Designing a minibinder for a DUF4232 domain protein

The target is a DUF4232 domain-containing protein from Allobranchiibius, possibly a single domain of it. The site consists mostly of beta strands and their neighbouring loops, and the binder has 73 residues. All structures and binding effects here are computed, not measured, and may be mistaken.

Target sequence: MDGAAGSAYYTVRLRNDGHATCTLDGYPGVSLVGANGVQLGHSADRNPAGTSRTVTLAEGAATTFIVQVADAGNYSSGQCRPTAARGFRIYPPGSTQAIFLSRSGITGCAGATVHQLTVGPVGYNPS

Starting binder: SEEDEDELIVYINRYPDENGNMVLNPYDEEQMKEALENIKEDLTEEQKKELEEAIAKGDKRRFYLIINRIYLQ

The predicted pose of the binder on its target:
């Protein structure tokens, strides 16, 4: 976990576990969710530094994307209404089906207008 | 520092074909156990039993479907 500028950064790996080649292009949809799937805060904003790319994944291949989670402490308690997250709701690029990715140790903000999350496009590695 | 980045692994399947474990988020055995520990306080006794049974059978698809019913509605 990297807390630079009051944020943690998560590298999420998407692996093609099917038996046909697939393509992914662009940004995933990402939200934090708490108990029983209640969304915490606003869905992720797109990282403007990222460049959308088409990624082709053969069977067994993977790509990554980065989720930046601003520290809940960056916001007042009244604005944030800090709430333990259970993980991420992730829509891979171009998918209408979501994935729940379990992750402990994240404090979300229940305030619906709080923009805690920023997401990069698949295949983007800013280093 | 950037040396201690967390990596989260998610499996995808872009085709909704019924063959070959066509689930969107098939957890491996270790991930299933970790997920259960993370969420168990949210669960009814029935839900906990269903997830424990899926783990015991190595039934990744069943585990994924149960979790999605709880967290993606």
């Amino acid at each position: 976990m990297d807390g630079a500028a009051g944020s943690a950064y998560y590298t999420v790996r998407l692996r093609n576990d099917g038996h046909a080649t697939c393509t992914l292009d662009g940004y995933p949809g990402v939200s934090l969710v708490g108990a029983n799937g209640v969304q915490l805060g606003h869905s992720a904003d797109r990282n403007p530094a990222g460049t959308s790319r088409t990624v082709t994944l053969a069977e067994g291949a993977a790509t990554t994307f980065i989720v930046q989670v601003a520290d809940a402490g960056n916001y007042s308690s009244g604005q944030c209404r800090p709430t333990a997250a259970r993980g991420f709701r992730i829509y891979p690029p171009g998918s209408t089906q979501a994935i729940f990715l379990s992750r402990s140790g994240i404090t979300g903000c229940a305030g619906a207008t709080v923009h805690q999350l920023t997401v990069g496009p698949v295949g983007y590695n800013p280093s | 520092s950037e040396e201690d980045e967390d990596e989260l692994i998610v499996y995808i399947n872009r085709y909704p074909d019924e063959n070959g474990n066509m689930v969107l988020n098939p957890y491996d055995e270790e991930q299933m156990k970790e997920a259960l520990e993370n969420i168990k306080e949210d669960l009814t006794e029935e839900q906990k039993k269903e997830l424990e049974e899926a783990i015991a059978k190595g039934d990744k698809r069943r585990f994924y479907l149960i979790i999605n019913r709880i967290y993606l509605q």

Each trial is compared with the reference, the best design so far, which is initially the starting binder. All mutations are in the binder.

Trial 1. Q: What do Y15R and L24A do? A: Predicted binding is essentially unchanged, and the reference stays. On the binder's first strand, Tyr15 rested against target Ala20, whereas arginine only grazes target His19. On the second strand, alanine gives up Leu24's contact with target Gln97. Neither of these contacts appears essential.

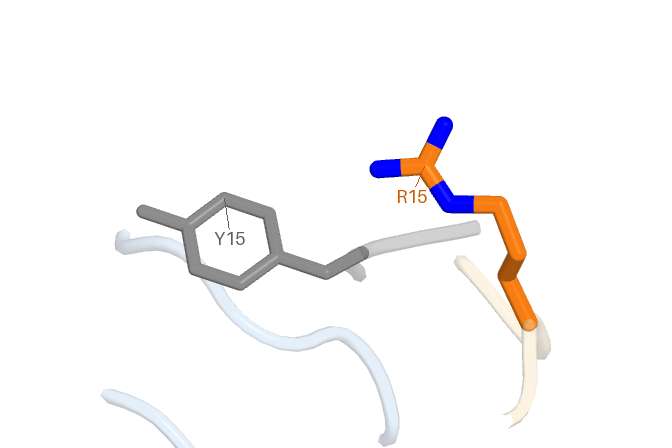
Y15R, with no target residue near enough to draw; close-ups show old side chains in gray, new ones in orange and target residues in blue. Dashes in these pictures mark polar contacts in a single prediction; the text goes by what most predictions agree on, which may be fewer bonds.

Trial 2. Q: How does the binder fare with Y27W and N38S? A: It is much less likely to bind, by the model, and neither mutation is kept. The binder's loop residue Tyr27 hydrogen-bonded to the backbone of target Phe100, and Asn38 in helix 2 to target Ser102 and the Arg86 backbone. Tryptophan lacks the hydroxyl and serine has less reach, but the new pose is too uncertain to show what either does.

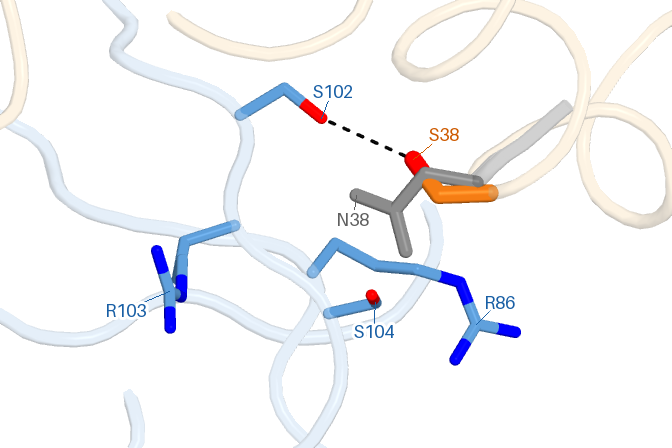
N38S with target Arg86, Ser102, Arg103 and Ser104.

Trial 3. Q: What follows from V10Q, Y11D and I70H? A: Predicted binding is about the same, so the reference stands. The pose shifts, and binder Gln10 lacks valine's backbone bonds to target Arg13 and Arg15 and its contact with Leu101. Binder Asp11 trades tyrosine's contact with target Asp17 for a salt bridge to Arg15, while His70 in helix 4 hydrogen-bonds to target Asn36. Gains and losses may cancel.

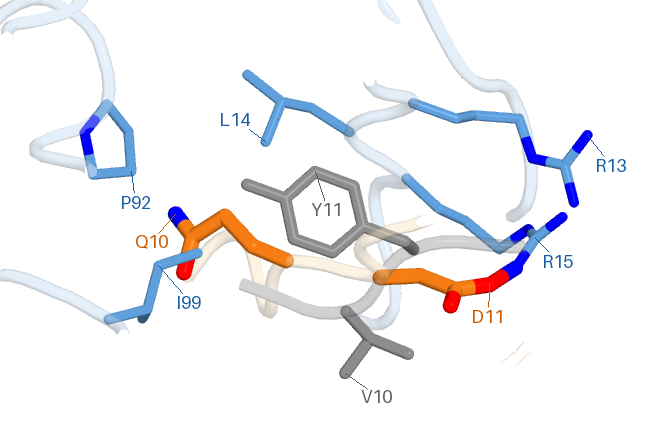
V10Q and Y11D with target Arg13, Leu14, Arg15 and Ile99.

Trial 4. Q: What is the effect of D6N with I12L? A: Predicted binding is improved, making this the reference. In helix 1, Asn6 replaces aspartate's salt bridge to target Arg103 with a hydrogen bond. Binder Leu12 keeps its contact with target Leu14 and exchanges target Leu24 for Arg15 and Asn16, while neighbouring Asn13 gains a backbone bond to target Asp17. Leucine branches farther from the backbone and may seat the strand better, though neither mutation is tested alone.

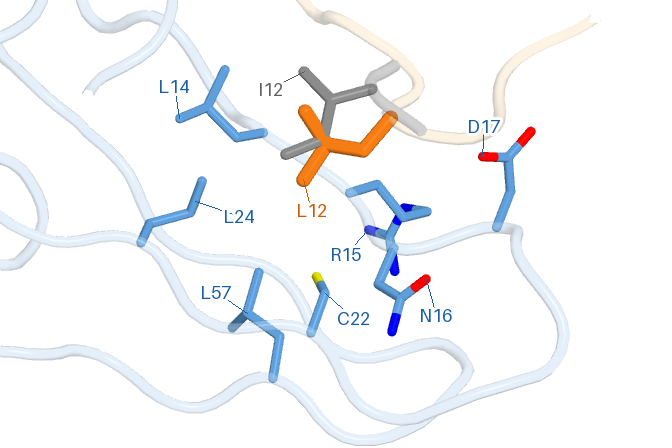
I12L with target Leu14, Arg15, Asn16, Asp17 and Leu24.

Trial 5. Q: What about I9E, R14Y and N38I? A: These are predicted to strengthen binding, and all three enter the reference. Binder Glu9 still lies against target Arg13 and adds a salt bridge to Arg15, suiting this positively charged strand. Binder Tyr14 loses arginine's hydrogen bond to target Gln97. Ile38 exchanges asparagine's hydrogen bonds for packing against target Arg86, Ser102, Arg103 and Ser104. Charge pairing and broader packing could both contribute.

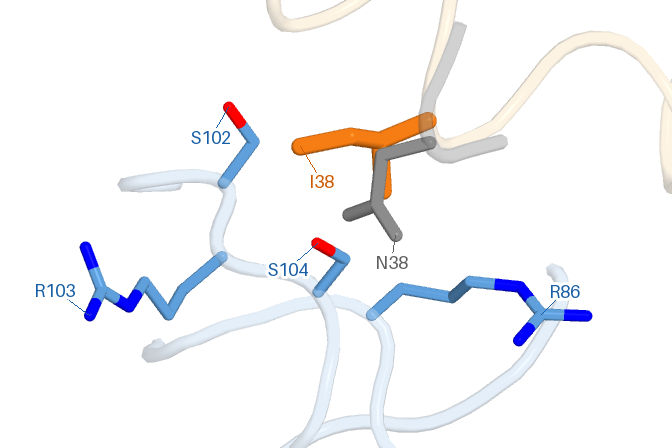
N38I with target Arg86, Ser102, Arg103 and Ser104.

Trial 6. Q: How do V10I and A35T compare with the reference? A: They leave predicted binding about unchanged and are not retained. Binder Ile10 keeps valine's contacts and also reaches target Val12 and Ile90. In helix 2, Ala35 hardly met the target, whereas threonine touches Phe100 and hydrogen-bonds to Ser102. The added contacts do not explain the level result.

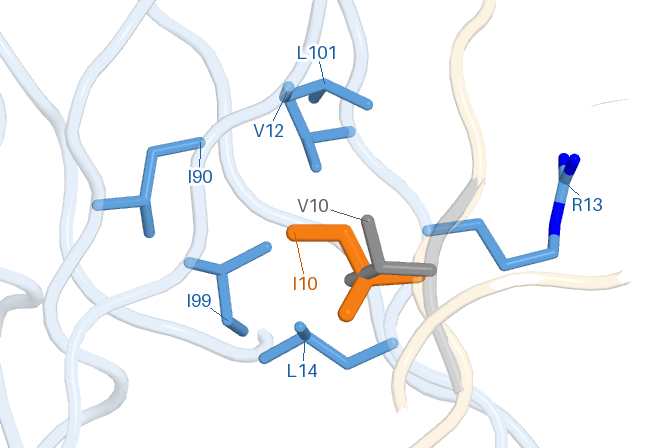
V10I with target Val12, Leu14, Ile90, Ile99 and Leu101.

Trial 7. Q: What happens with N6W, L24S and Y71I? A: Predicted binding is sharply reduced, and the reference stays. Binder Trp6 lies against target Arg103 without asparagine's hydrogen bond, and Ser24 loses leucine's hold on target Gln97 and Ile99. In helix 4, Tyr71 spanned target Ala35, Asn36, Gly37, Arg86 and Phe100 and bonded to the Asn36 backbone; isoleucine reaches only Phe100. Losing that broad ring is a plausible cause.

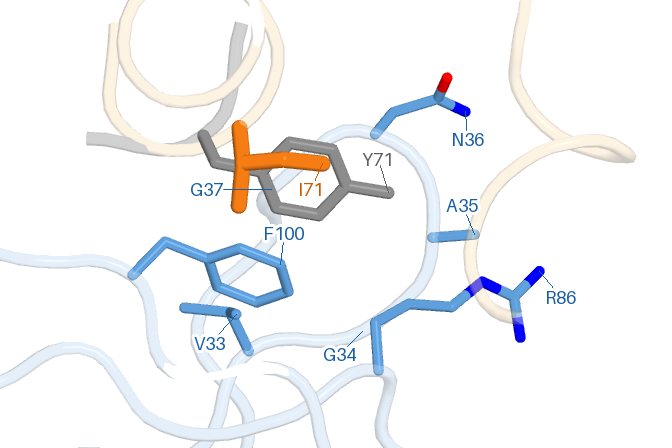
Y71I with target Ala35, Asn36, Gly37, Arg86 and Phe100.

Trial 8. Q: What does the pair Y14I and D42Y do? A: It is predicted to weaken binding greatly and is dropped. Binder Ile14 gains a backbone bond to target Arg15 and touches Cys22, where tyrosine made little contact. In helix 2, however, Asp42 touched target Ala35 and formed a salt bridge with Arg86. Tyrosine merely leans on that arginine, so the missing charge may be the cost.

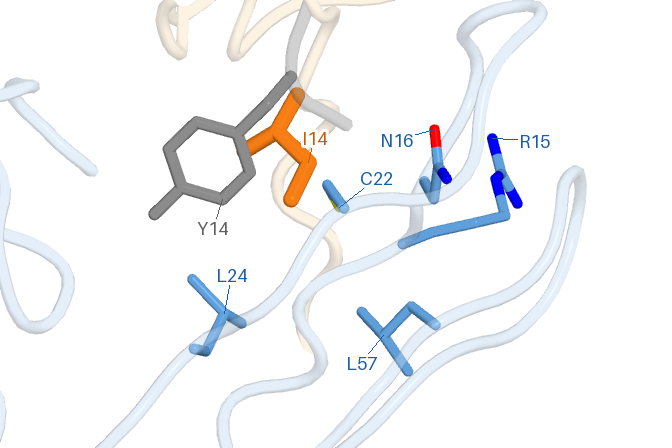
Y14I with target Arg15, Asn16, Cys22 and Leu24.

Trial 9. Q: How does N6W fare alongside L24H and I38G? A: By the model, this binder is far less likely to bind, and it is set aside. Binder Trp6 again lacks the hydrogen bond to target Arg103, and His24 keeps contact with target Ile99 but loses the backbone bond to Gln97. Gly38 has no side chain to cover target Arg86 and Ser102 through Ser104. Glycine also tends to destabilize helices, which may add to the loss.

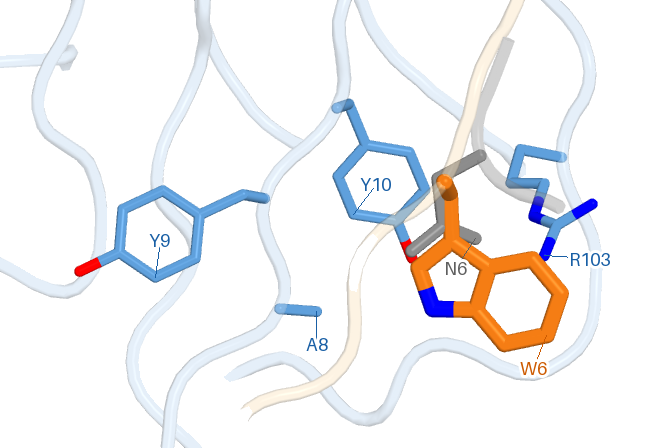
N6W with target Ala8, Tyr9, Tyr10 and Arg103.

Trial 10. Q: What comes of Y15E with A35T? A: The binder is more likely to bind, by the model, and becomes the reference. Unlike alanine, binder Thr35 sits against target Phe100 and hydrogen-bonds to Ser102, a good match for its methyl and hydroxyl groups. Neither tyrosine nor glutamate at binder position 15 makes lasting contact. Since A35T gave no net gain in trial 6, it cannot take sole credit.

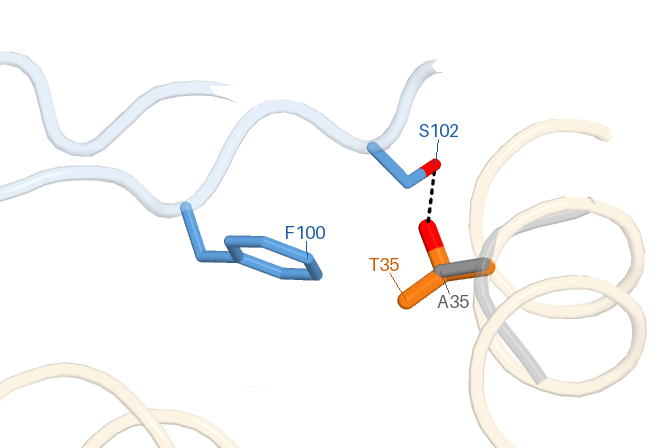
A35T with target Phe100 and Ser102.

Trial 11. Q: What do Y14F, E34M and L72F do together? A: Predicted binding is reduced, so the reference holds. Binder positions 14 and 34 only skim the target, before and after. In helix 4, Phe72 meets the same target residues as leucine: Arg89, Ala98, Ile99 and Phe100. Neighbouring Tyr71 gains a backbone bond to target Arg89 but loses Ala35 and Arg86, suggesting that the bulkier ring may displace it.

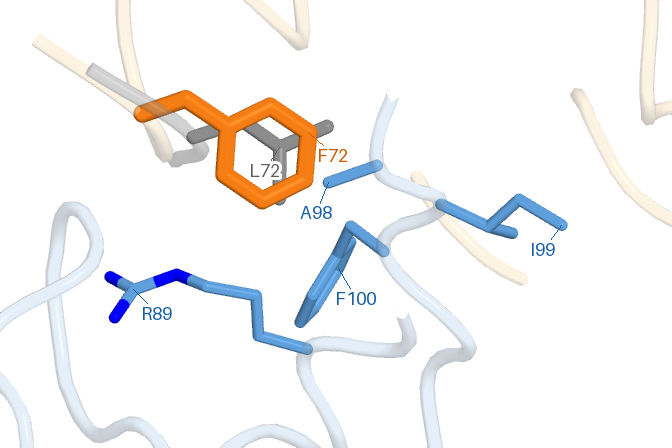
L72F with target Arg89, Ala98, Ile99 and Phe100.

Trial 12. Q: What is the result of L12V, Y27R and I67M? A: Predicted binding is greatly reduced, and none is kept. Binder Leu12 nestled against target Leu14, Leu24 and Pro92; the shorter valine loses all three and a backbone bond to Gly18. Binder Arg27 loses tyrosine's packing and hydrogen bond with target Phe100, while Met67 preserves isoleucine's contact there. Either of the first two mutations could account for the drop.

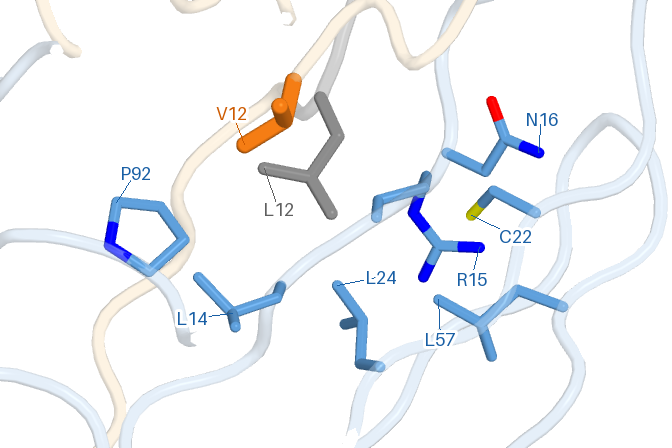
L12V with target Leu14, Arg15, Leu24 and Pro92.

Trial 13. Q: How about Y11E with P26F? A: The pair is predicted to weaken binding substantially and is discarded. Binder Glu11 loses tyrosine's contact with target Arg15 and puts a negative charge beside Asp17. Aspartate, tolerated here in trial 3, instead paired with Arg15, so placement may matter more than charge alone. Binder Phe26 touches target Ile99 as proline did, but adjacent Tyr27 stops packing against target Phe100, perhaps because the loop loses rigidity.

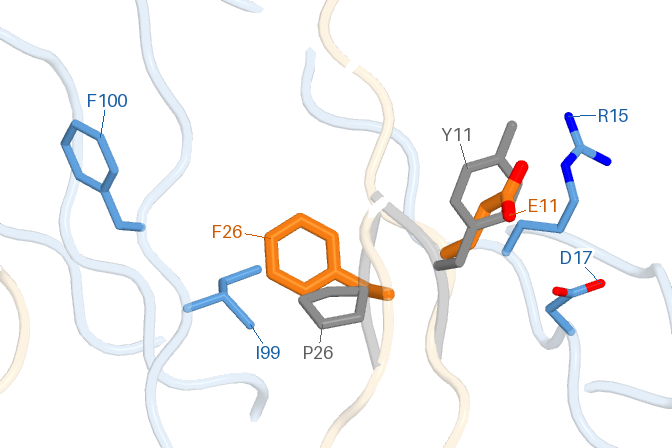
Y11E and P26F with target Arg15, Asp17, Ile99 and Phe100.

Trial 14. Q: What happens with V10N and Y27F? A: Binding becomes much less likely, by the model, and the reference stays. Binder Asn10 retains valine's backbone bonds and its contacts with target Ile99 and Leu101. Binder Phe27 differs from tyrosine only by the hydroxyl, yet loses both the hydrogen bond and the packing with target Phe100. As polar glutamine at position 10 was tolerated in trial 3, the missing hydroxyl is the likelier cause.

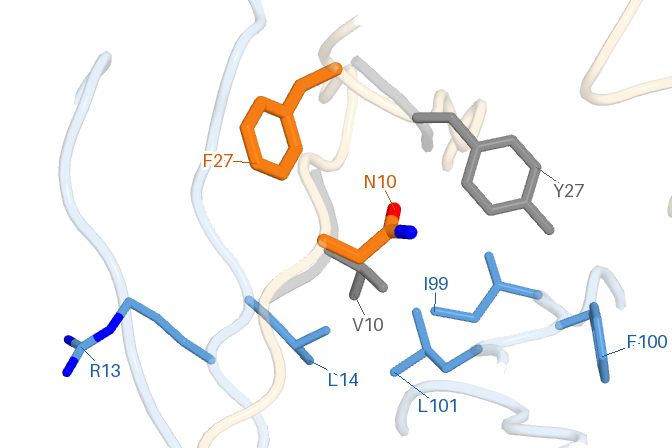
V10N and Y27F with target Arg13, Leu14, Ile99, Phe100 and Leu101.

Trial 15. Q: What do E7N and M22S do? A: Predicted binding is about level, and the reference is retained. Binder position 7 only brushes the target as either glutamate or asparagine. On the second strand, Ser22 keeps methionine's bond to target Gln97, which uses the binder's backbone and so probably needs no particular side chain.

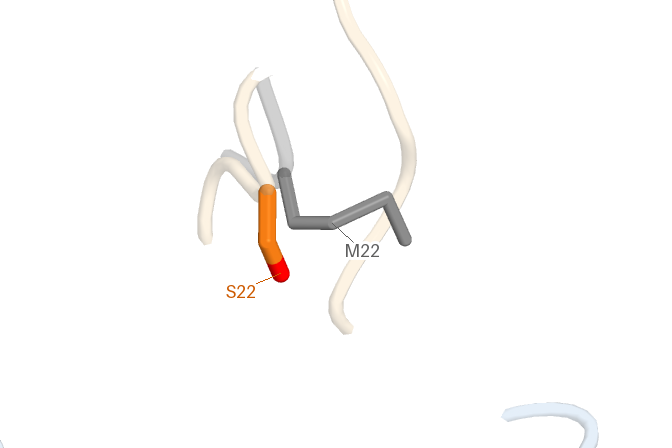
M22S, with no target residue near enough to draw.

Trial 16. Q: What is the effect of N13W, I39L and Y71L? A: They are predicted to weaken binding severely and are not carried forward. Binder Trp13 adds contact with target Gly18, and Leu39 with target Arg86. Binder Leu71 gains a backbone bond to target Arg89 but loses tyrosine's contacts with Ala35 and Arg86 and its hydrogen bond to Asn36. Binder Glu41 also loses its salt bridge to Arg86. As in trial 7, an aliphatic side chain seems a poor substitute for Tyr71.

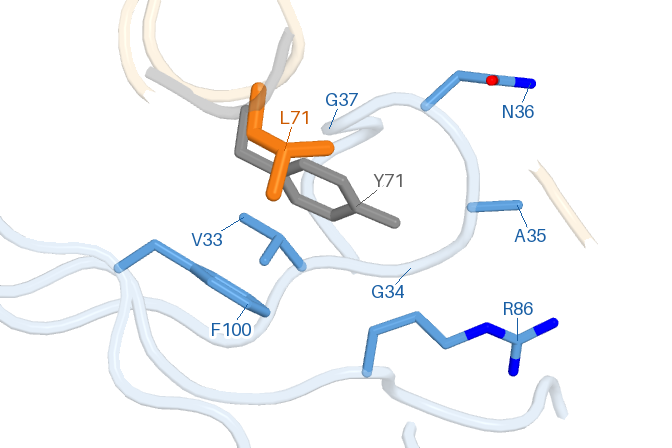
Y71L with target Ala35, Asn36, Gly37, Arg86 and Phe100.

Trial 17. Q: How does the binder fare with T35S and I38S? A: It is less likely to bind, by the model, so the reference stands. Binder Ser35 keeps the hydrogen bond to target Ser102 but, lacking threonine's methyl, loses Phe100. Binder Ser38 just grazes Ser102, where isoleucine covered a whole patch. Both mutations remove nonpolar bulk, which probably loosens helix 2 against the target.

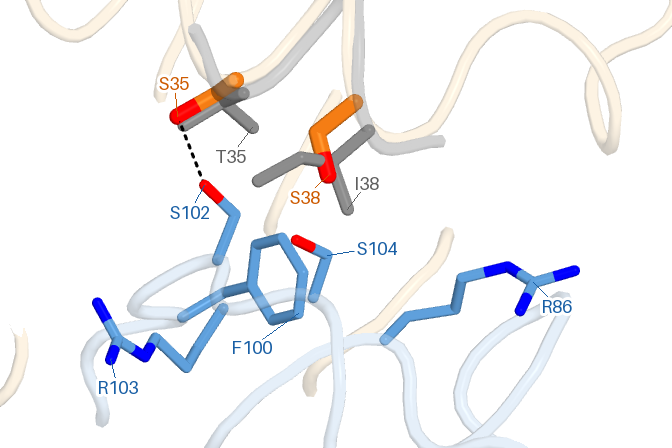
I38S and T35S with target Arg86, Phe100, Ser102, Arg103 and Ser104.

Trial 18. Q: What follows from P26I and L72I? A: Predicted binding is reduced, and both are dropped. Binder Ile26 keeps proline's contact with target Ile99, but Tyr27 again stops packing against target Phe100. Binder Ile72 touches target Arg89 and Ala98 without reaching Ile99 and Phe100 as leucine did. Side-chain shape seems to matter here, though the loop change may share the blame.

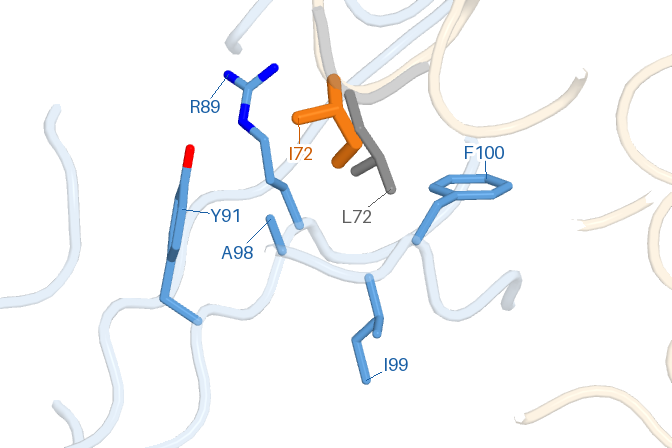
L72I with target Arg89, Ala98, Ile99 and Phe100.

Trial 19. Q: What do E5P and L8M do? A: Predicted binding is practically unchanged, and the reference stays. Binder Pro5 preserves glutamate's backbone bond to target Arg103. Binder Met8 keeps leucine's strand pairing and contacts with target Phe88 and Leu101, adding Tyr10 and Arg103. Either hydrophobic side chain appears to suit this spot.

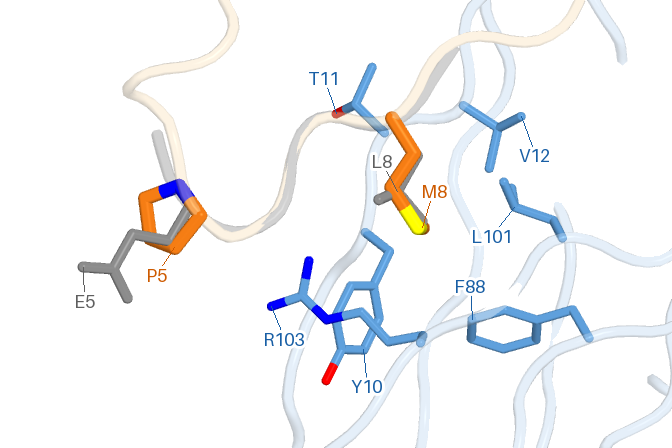
L8M and E5P with target Tyr10, Phe88, Leu101 and Arg103.

The best design is the reference from trial 10, carrying D6N, I9E, I12L, R14Y, Y15E, A35T and N38I. Its interface is modelled with confidence, and it is predicted to bind far better than the starting binder.

Final binder: SEEDENELEVYLNYEPDENGNMVLNPYDEEQMKETLEIIKEDLTEEQKKELEEAIAKGDKRRFYLIINRIYLQ

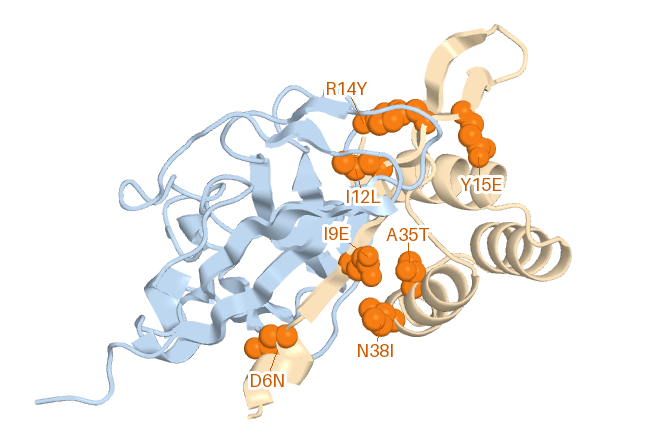
The final complex, with the target pale blue, the binder pale orange and side chains that differ from the start as orange spheres.

What does this target want from a binder? Because the mutations came in groups, single-position preferences are inferences. The predictions favor a binder strand whose backbone pairs with target Thr11, Arg13, Arg15 and Asp17. Along it, they favor leucine or methionine at position 8, glutamate at 9 to meet target Arg15, and leucine at 12 for the hydrophobic patch around target Leu14. Just before the strand, Asn6 hydrogen-bonds to target Arg103.

Around target Phe100 and Arg86, the predictions favor binder Tyr27 with its hydroxyl, Pro26 beside it, the broad ring of Tyr71 and leucine at 72. Helix 2 does best with Thr35, the nonpolar bulk of Ile38, and Asp42 to pair with Arg86. Binder positions 5, 7, 10, 15 and 22 appear more permissive.

The predictions argue against replacing Tyr27 or Tyr71, shrinking binder positions 12 or 38, putting tryptophan at 6, removing the charge at 42, or placing an acid against target Asp17.